Antibody substitutions against a Schlafen AlbA-2 domain-containing protein

The target was a Schlafen AlbA-2 domain-containing protein from Candidatus Desantisbacteria: MFLLANQEDLEKLLTELKVLSKETEWVEFKVDHYDPQEIGEYISALSNSACLHHKEKGYLVFGIEDKTHNVMGTHIKPKQKKVRGEELEHWLARQLNPRIDFVIHEFPYSGQKKRQSISKTKGLMIAIIRN

The starting antibody Fv, with heavy chain (HC) and light chain (LC) each numbered sequentially, was: VH: EVQLLQSGAELVRPGALVKLSCKASGFTISDYSIHWVKQRPEQGLEWFGWINGKYGNPIYDPKFQGKASITADTSSNTAYLQLSSLTSEDTAVYYCAGIHPSFSGMQYWGQGTSVTVSS VL: DVLMTQTPLSLPVSLGDQASISCRSSQSLVNLIGKNPLEWYLQKPGQSPKLLIYKGSNRFSGVPDRFSGSGSGTDFTLKISRVEAEDLGVYYCFQNFKTPYTFGGGTKLEIK

The two are predicted to dock like this:
Amino acid sequence: MFLLANQEDLEKLLTELKVLSKETEWVEFKVDHYDPQEIGEYISALSNSACLHHKEKGYLVFGIEDKTHNVMGTHIKPKQKKVRGEELEHWLARQLNPRIDFVIHEFPYSGQKKRQSISKTKGLMIAIIRN
Amino acid sequence: EVQLLQSGAELVRPGALVKLSCKASGFTISDYSIHWVKQRPEQGLEWFGWINGKYGNPIYDPKFQGKASITADTSSNTAYLQLSSLTSEDTAVYYCAGIHPSFSGMQYWGQGTSVTVSS
Amino acid sequence: DVLMTQTPLSLPVSLGDQASISCRSSQSLVNLIGKNPLEWYLQKPGQSPKLLIYKGSNRFSGVPDRFSGSGSGTDFTLKISRVEAEDLGVYYCFQNFKTPYTFGGGTKLEIK
């Protein structure tokens, strides 16, 4: 059950994902480049990878730099984005065959503040994909 | 009409600091990524950083860390490049280029700003 | 860092010839979904660069169909089926897969 995640749960989840090995095949980090068709392809690929590694879930995260896992933020507004008049999440669900259960969250993340160093709050997107 | 208009040529001395501007019109920089590309005289193109126009956090090529400071000001719809501790190796044309996150490729380019560092 | 190596450095042609430019990356550019984040740019004398090809083979809007990109993994090619005077300039490949993003060294297309 992942439909009721709040901001604190999502921030904890992201922290856990960021410490995984960079070769973790059921987690994909991207900064800000997105294309609705490719998001669907990533969801499908991550669903398959999670299944192959016996994981209940795959994760696609936007706003994270893949090499360093630094939080950069993303422009994507998944609940507002439309593809030919259709909401992005609904469009994605319709395009995936066979059907793949997923939920998309948009949430702010400020990270852990350091002394005299202030990290600006950044918008992130995470797709949680159930295999 | 979409365009990126860069500030005029700069003639500066070694050790100086210069701040170059890249003003967007026809689009809002907070919706775009702004990339910076260097080209020394008679040389190729060298990417060295970009900034998310919304959040203002840049990513740099490590070779330019400390040399370049990339910022964005959404209220003036302008991205900036500051170059510090200038040397003759910084003599170049500096381009800004814009990418909408939903697209691939630097589709909008400024006209370039020539920076000449002379002793 | 991903090194991008272009050949040849200079490509003299007669108008109407076919031209072929090679770009090789030091590591595979294939991403998780099987795509190649590789672009081709043309810089004409005195001008800013302009985008020709993205994702290895897709022509940008307004680019004539005599330009074609191909390749995958580490080896990529830009072909011009019939060179016109407007095609002269320096061609660059560019990878936007791994930071720092990197250009190839350039290939100058010039008249024989």

All structures and binding effects were predicted by computer, and none was measured.

1. HC lysine 54, in CDR-H2, was changed to histidine. The lysine lay against target His75, close to the like charge of target Lys77. Binding was computed to be essentially unaltered, and the starting design remained the parent. The histidine only grazed His75. Any relief of charge repulsion may have been offset by the lost packing.

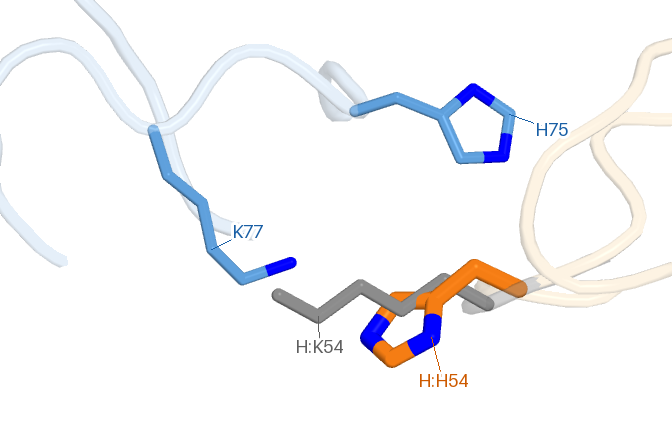
HC lysine 54 to histidine beside target His75 and Lys77, with the old side chain in gray, the new one in orange and target residues in blue. Each close-up shows one of several predicted models, with close polar atoms joined by dashes; the text counts only contacts that most of the models share.

2. HC proline 101, in CDR-H3, was changed to alanine. The proline touched target Asp32, Tyr34 and His75 and shared a backbone hydrogen bond with Tyr34. With alanine in place, predicted binding stayed about level, and the parent was kept. Alanine no longer packed against Tyr34, but its backbone bonded to both target His33 and Tyr34. The proline ring seemed dispensable as long as the main chains could pair.

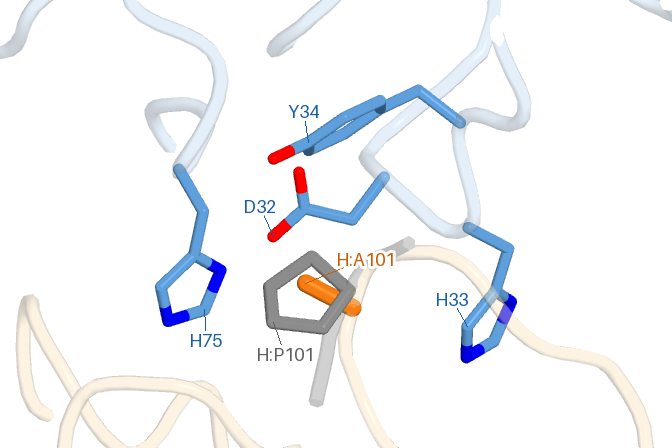
HC proline 101 to alanine, with target Asp32, His33, Tyr34 and His75.

3. HC serine 33, in CDR-H1, was changed to leucine. The serine had made no lasting contact with the target. Set against the parent, this mutant came out ahead in predicted affinity and became the new parent. Leucine rested against target His33, and HC Asn52 gained a hydrogen bond to target Asp32. The larger, nonpolar side chain probably filled space that serine had left open.

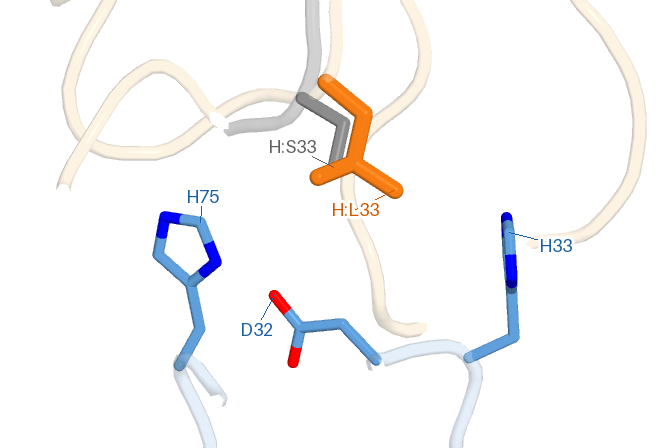
HC serine 33 to leucine, with target Asp32, His33 and His75.

4. HC leucine 33 to glycine was combined with HC asparagine 57 to serine, in CDR-H2. The leucine touched target His33, while the asparagine bonded to the backbone of target Val71 and packed against Met72 and Lys122. Taken together, the substitutions were expected to make binding far weaker, and they were dropped. The complex could not be modelled reliably, so there were no new contacts to read. Glycine removes a side chain and loosens the backbone, but this mutant alone could not show which change was responsible.

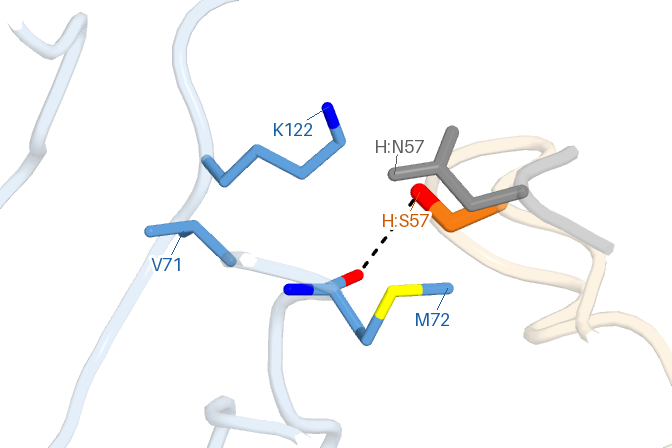
HC asparagine 57 to serine, with target Val71, Met72 and Lys122.

5. HC proline 101 to lysine was paired with HC serine 102 to glutamine. Both original CDR-H3 residues touched target Tyr34, and the proline also met Asp32 and His75. Predicted affinity went down sharply, so the parent stood. No dependable binding arrangement emerged. Since alanine had been tolerated at 101, losing the ring was an unlikely explanation by itself. One or both longer side chains may have crowded the backbone pairing with Tyr34.

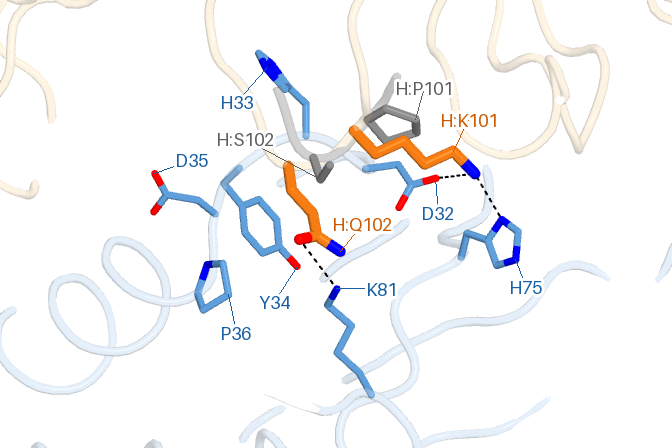
HC proline 101 to lysine and serine 102 to glutamine, with target residues including Asp32, Tyr34 and His75.

6. HC leucine 33 was returned to serine, and HC isoleucine 99, in CDR-H3, was changed to arginine. The leucine packed against target His33, which the isoleucine only brushed. According to the model, the pair greatly weakened the interface, and neither was kept. The antibody's placement on the target became uncertain. Because the starting design had formed a defined interface with serine at 33, suspicion fell mainly on the arginine, whose length and charge may not have fitted there.

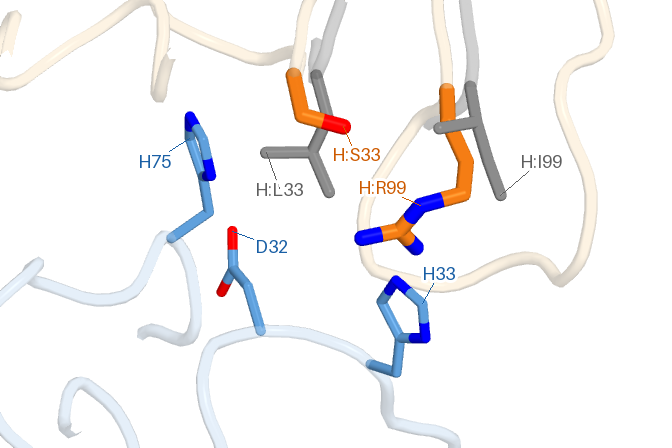
HC leucine 33 to serine and isoleucine 99 to arginine, with target Asp32, His33 and His75.

7. HC asparagine 57 to serine was tried by itself. The asparagine bonded to the target Val71 backbone and touched Met72 and Lys122. Tighter binding was computed for this mutant, which became the parent. Serine kept the packing and bonded to the Met72 backbone instead, perhaps because a shorter side chain fitted this loop more closely. Contacts do not fully explain the gain, since HC Asn52 lost its bond to target Asp32, and LC Lys98 and Thr99 lost links to target Asp66 and Lys67. The result also pointed to glycine as the likely problem in mutant 4.

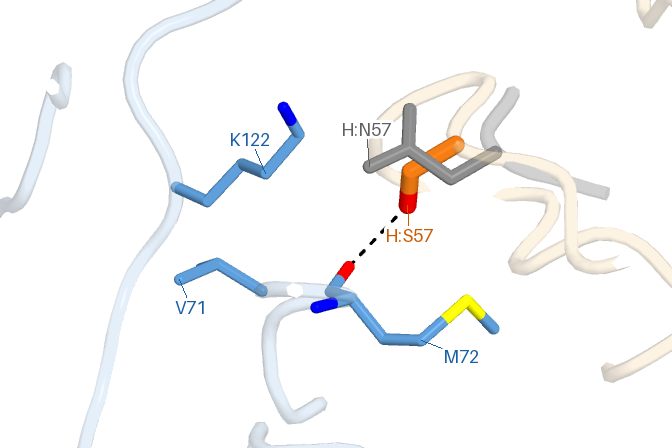
HC asparagine 57 to serine, with target Val71, Met72 and Lys122.

8. HC leucine 33 was changed to phenylalanine. In the current parent, the leucine lay against target Asp32. With phenylalanine in place, modelled binding held roughly level, and the parent was unchanged. The ring reached target Val31, Asp32, Met72 and His75. HC Asn52 gained hydrogen bonds to the Met72 backbone and His75, and LC Lys98 regained its salt bridge, but HC Tyr55 lost a bond to the target Thr74 backbone. Either large nonpolar residue apparently served, and broader contact brought no clear advantage.

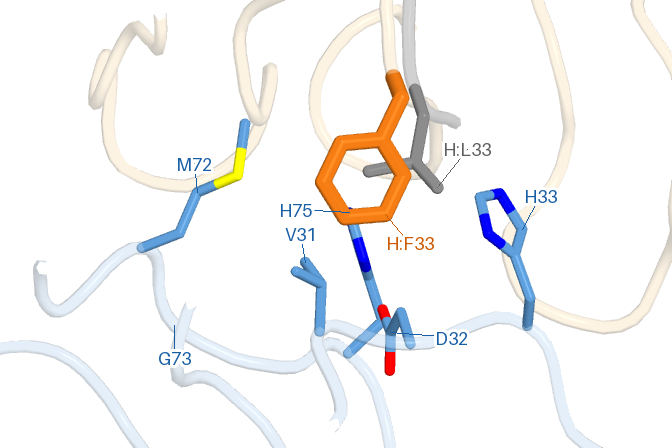
HC leucine 33 to phenylalanine, with target residues including Val31, Asp32, Met72 and His75.

9. In CDR-H2, HC tyrosine 55 to aspartate was combined with HC isoleucine 59 to asparagine. The tyrosine covered target Gly73, Thr74 and Lys122 and bonded to the backbones of Thr74 and Gly123. The isoleucine touched target Glu65 and Met72. In predicted affinity, the mutant came out far behind the parent and was discarded. Aspartate retained only Lys122 and asparagine only Met72, while HC Ser57 lost its backbone bond to Met72. New hydrogen bonds elsewhere apparently could not replace the lost aromatic and aliphatic packing, though the two effects were not separated.

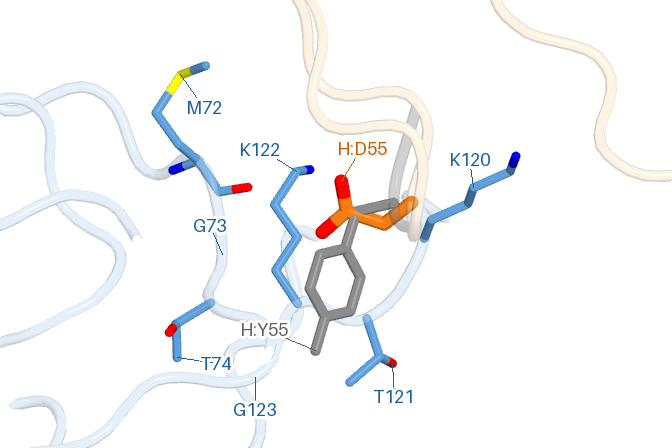
HC tyrosine 55 to aspartate, with target residues including Gly73, Thr74, Lys122 and Gly123.

10. HC leucine 33 to phenylalanine was paired with LC leucine 32 to arginine, in CDR-L1. The HC leucine touched target Asp32, and the LC leucine packed against target Glu28, Tyr42, Ala45 and Leu46. Taken as a whole, the mutant was expected to bind more tightly, and it became the parent with both substitutions. Arginine preserved the leucine's packing while adding a salt bridge to Glu28 and hydrogen bonds to the backbones of target Glu25 and Val27. Phenylalanine met target Val31, Met72 and His75. As phenylalanine alone had been neutral, arginine probably drove the gain, its aliphatic stem lying on the helix and its charged tip reaching the acidic patch beyond.

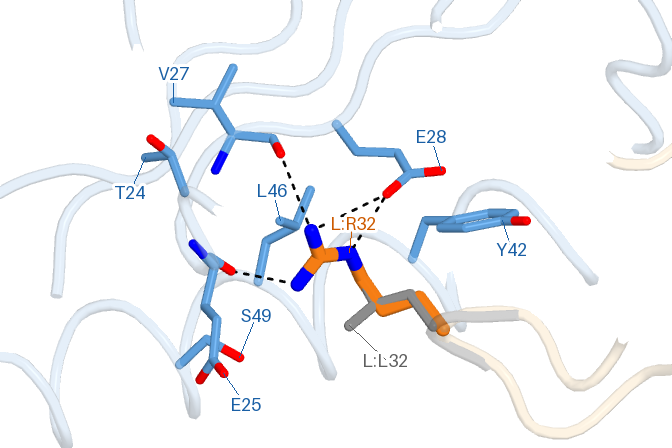
LC leucine 32 to arginine, with target residues including Glu25, Val27, Glu28, Tyr42 and Leu46.

11. HC phenylalanine 33 to threonine was combined with HC serine 57 to glutamate. The phenylalanine packed against target Val31, Met72 and His75, and the serine touched target Met72 and Lys122 and bonded to the Met72 backbone. Predicted affinity went down, and the parent was retained. Threonine only skimmed target Asp32 and His75. Glutamate formed a salt bridge with Lys122 but left Met72, as did HC Trp50. The new charge pair probably could not repay the combined losses around that methionine.

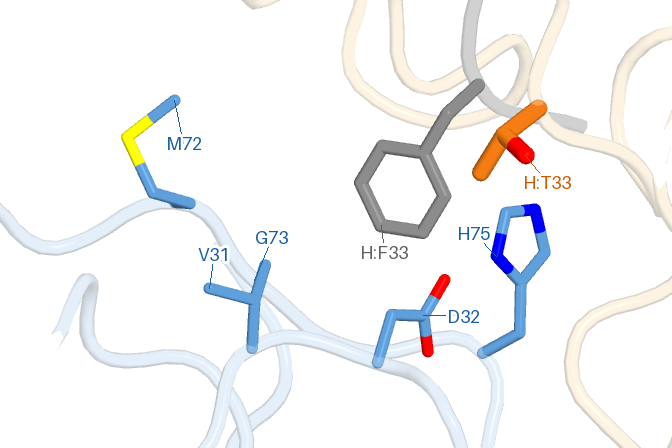
HC phenylalanine 33 to threonine, with target Val31, Asp32, Met72, Gly73 and His75.

12. HC aspartate 31, in CDR-H1, and HC tyrosine 55 were both changed to glutamine. The aspartate hardly touched target His75, whereas the tyrosine lay on target Gly73 and Lys122 and bonded to the Gly123 backbone. The model indicated a weaker interface, so neither substitution was carried forward. HC Gln31 remained marginal, and HC Gln55 kept the packing partners but lost the Gly123 bond. HC Ser57 gained a bond to Lys122. Removal of the tyrosine was the likelier cause, consistent with mutant 9, although it was never tested alone.

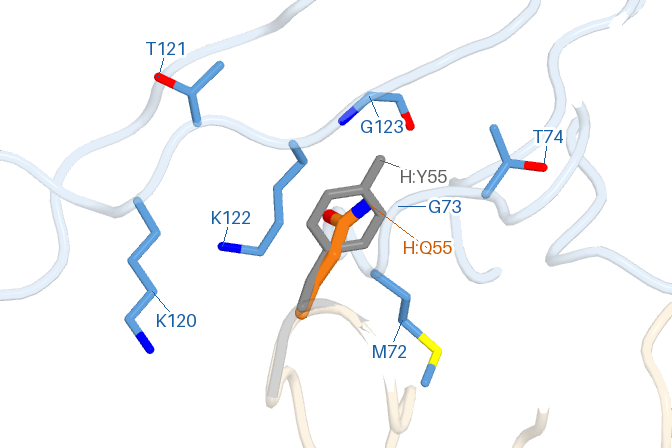
HC tyrosine 55 to glutamine, with target residues including Gly73, Lys122 and Gly123.

13. HC asparagine 52, in CDR-H2, was changed to histidine. The asparagine packed against target Met72 and hydrogen-bonded to His75 and to the backbones of Met72 and Gly73. Much weaker binding was computed, and the parent stayed. Histidine still bonded to His75 but made neither backbone bond. HC Phe33 also lost touch with Met72, and HC Lys54 with His75. The bulkier ring probably could not reproduce the amide's bonding geometry and disturbed its neighbors.

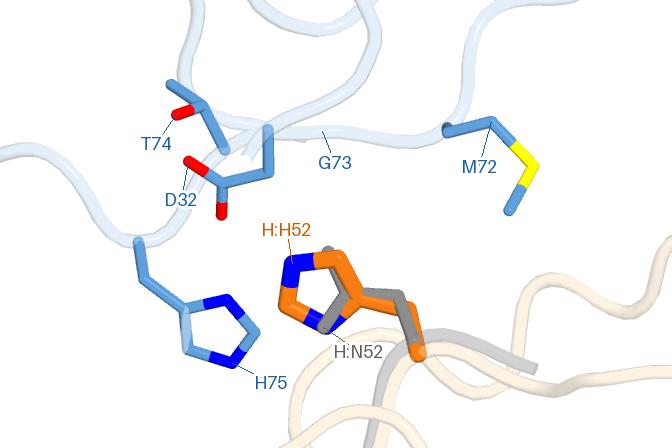
HC asparagine 52 to histidine, with target residues including Met72, Gly73 and His75.

14. LC asparagine 96, in CDR-L3, was changed to aspartate. The asparagine had no persistent contact with the target. With aspartate in place, predicted binding stayed about level, and the substitution was not adopted. Aspartate made no steady contact either, so the added charge was presumably too far away to matter.

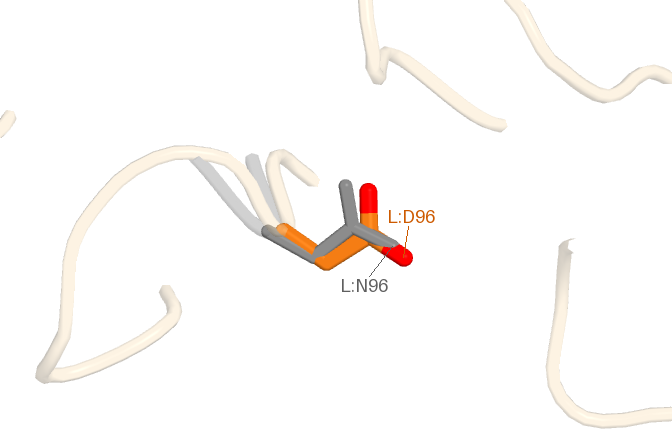
LC asparagine 96 to aspartate, with no target residue near enough to be drawn.

The best design was mutant 10, carrying HC serine 33 to phenylalanine, HC asparagine 57 to serine and LC leucine 32 to arginine. It was predicted to bind far better than the starting design, with moderate confidence in the modelled interface.

Its sequence was: VH: EVQLLQSGAELVRPGALVKLSCKASGFTISDYFIHWVKQRPEQGLEWFGWINGKYGSPIYDPKFQGKASITADTSSNTAYLQLSSLTSEDTAVYYCAGIHPSFSGMQYWGQGTSVTVSS VL: DVLMTQTPLSLPVSLGDQASISCRSSQSLVNRIGKNPLEWYLQKPGQSPKLLIYKGSNRFSGVPDRFSGSGSGTDFTLKISRVEAEDLGVYYCFQNFKTPYTFGGGTKLEIK

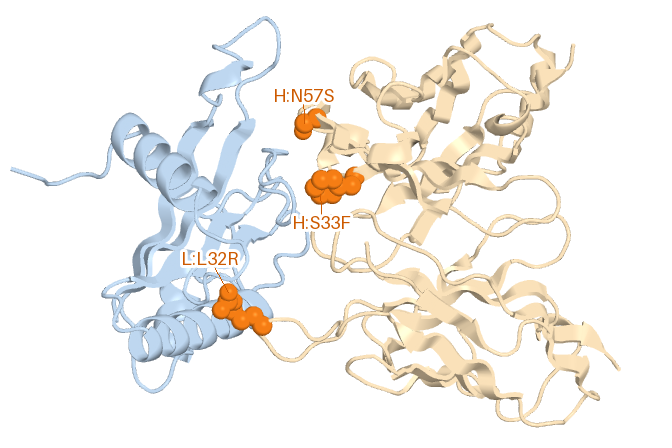
The whole final complex, with the target in pale blue, the antibody in pale orange and side chains that differ from the start as orange spheres.

Overall, the predictions favored a close HC fit to the target loop from Met72 to His75. That meant leucine or phenylalanine at HC 33, asparagine at HC 52 and a small serine at HC 57, the last two bonding to the target backbone. Combined substitutions also supported keeping tyrosine at HC 55, against target Gly73 and Lys122, and less directly isoleucine at HC 59. Proline or alanine at HC 101 preserved the backbone pairing with target Tyr34.

On the LC, the predictions favored arginine at 32, joining helix packing to a salt bridge with target Glu28. LC Lys35, Lys55 and Lys98 also paired with target Glu41, Glu38 and Asp66, though these positions were never varied. The predictions argued against histidine at HC 52 and glycine at HC 33 and, more tentatively, against long polar or charged residues at HC 99, 101 and 102, or trading contact with target Met72 for a salt bridge.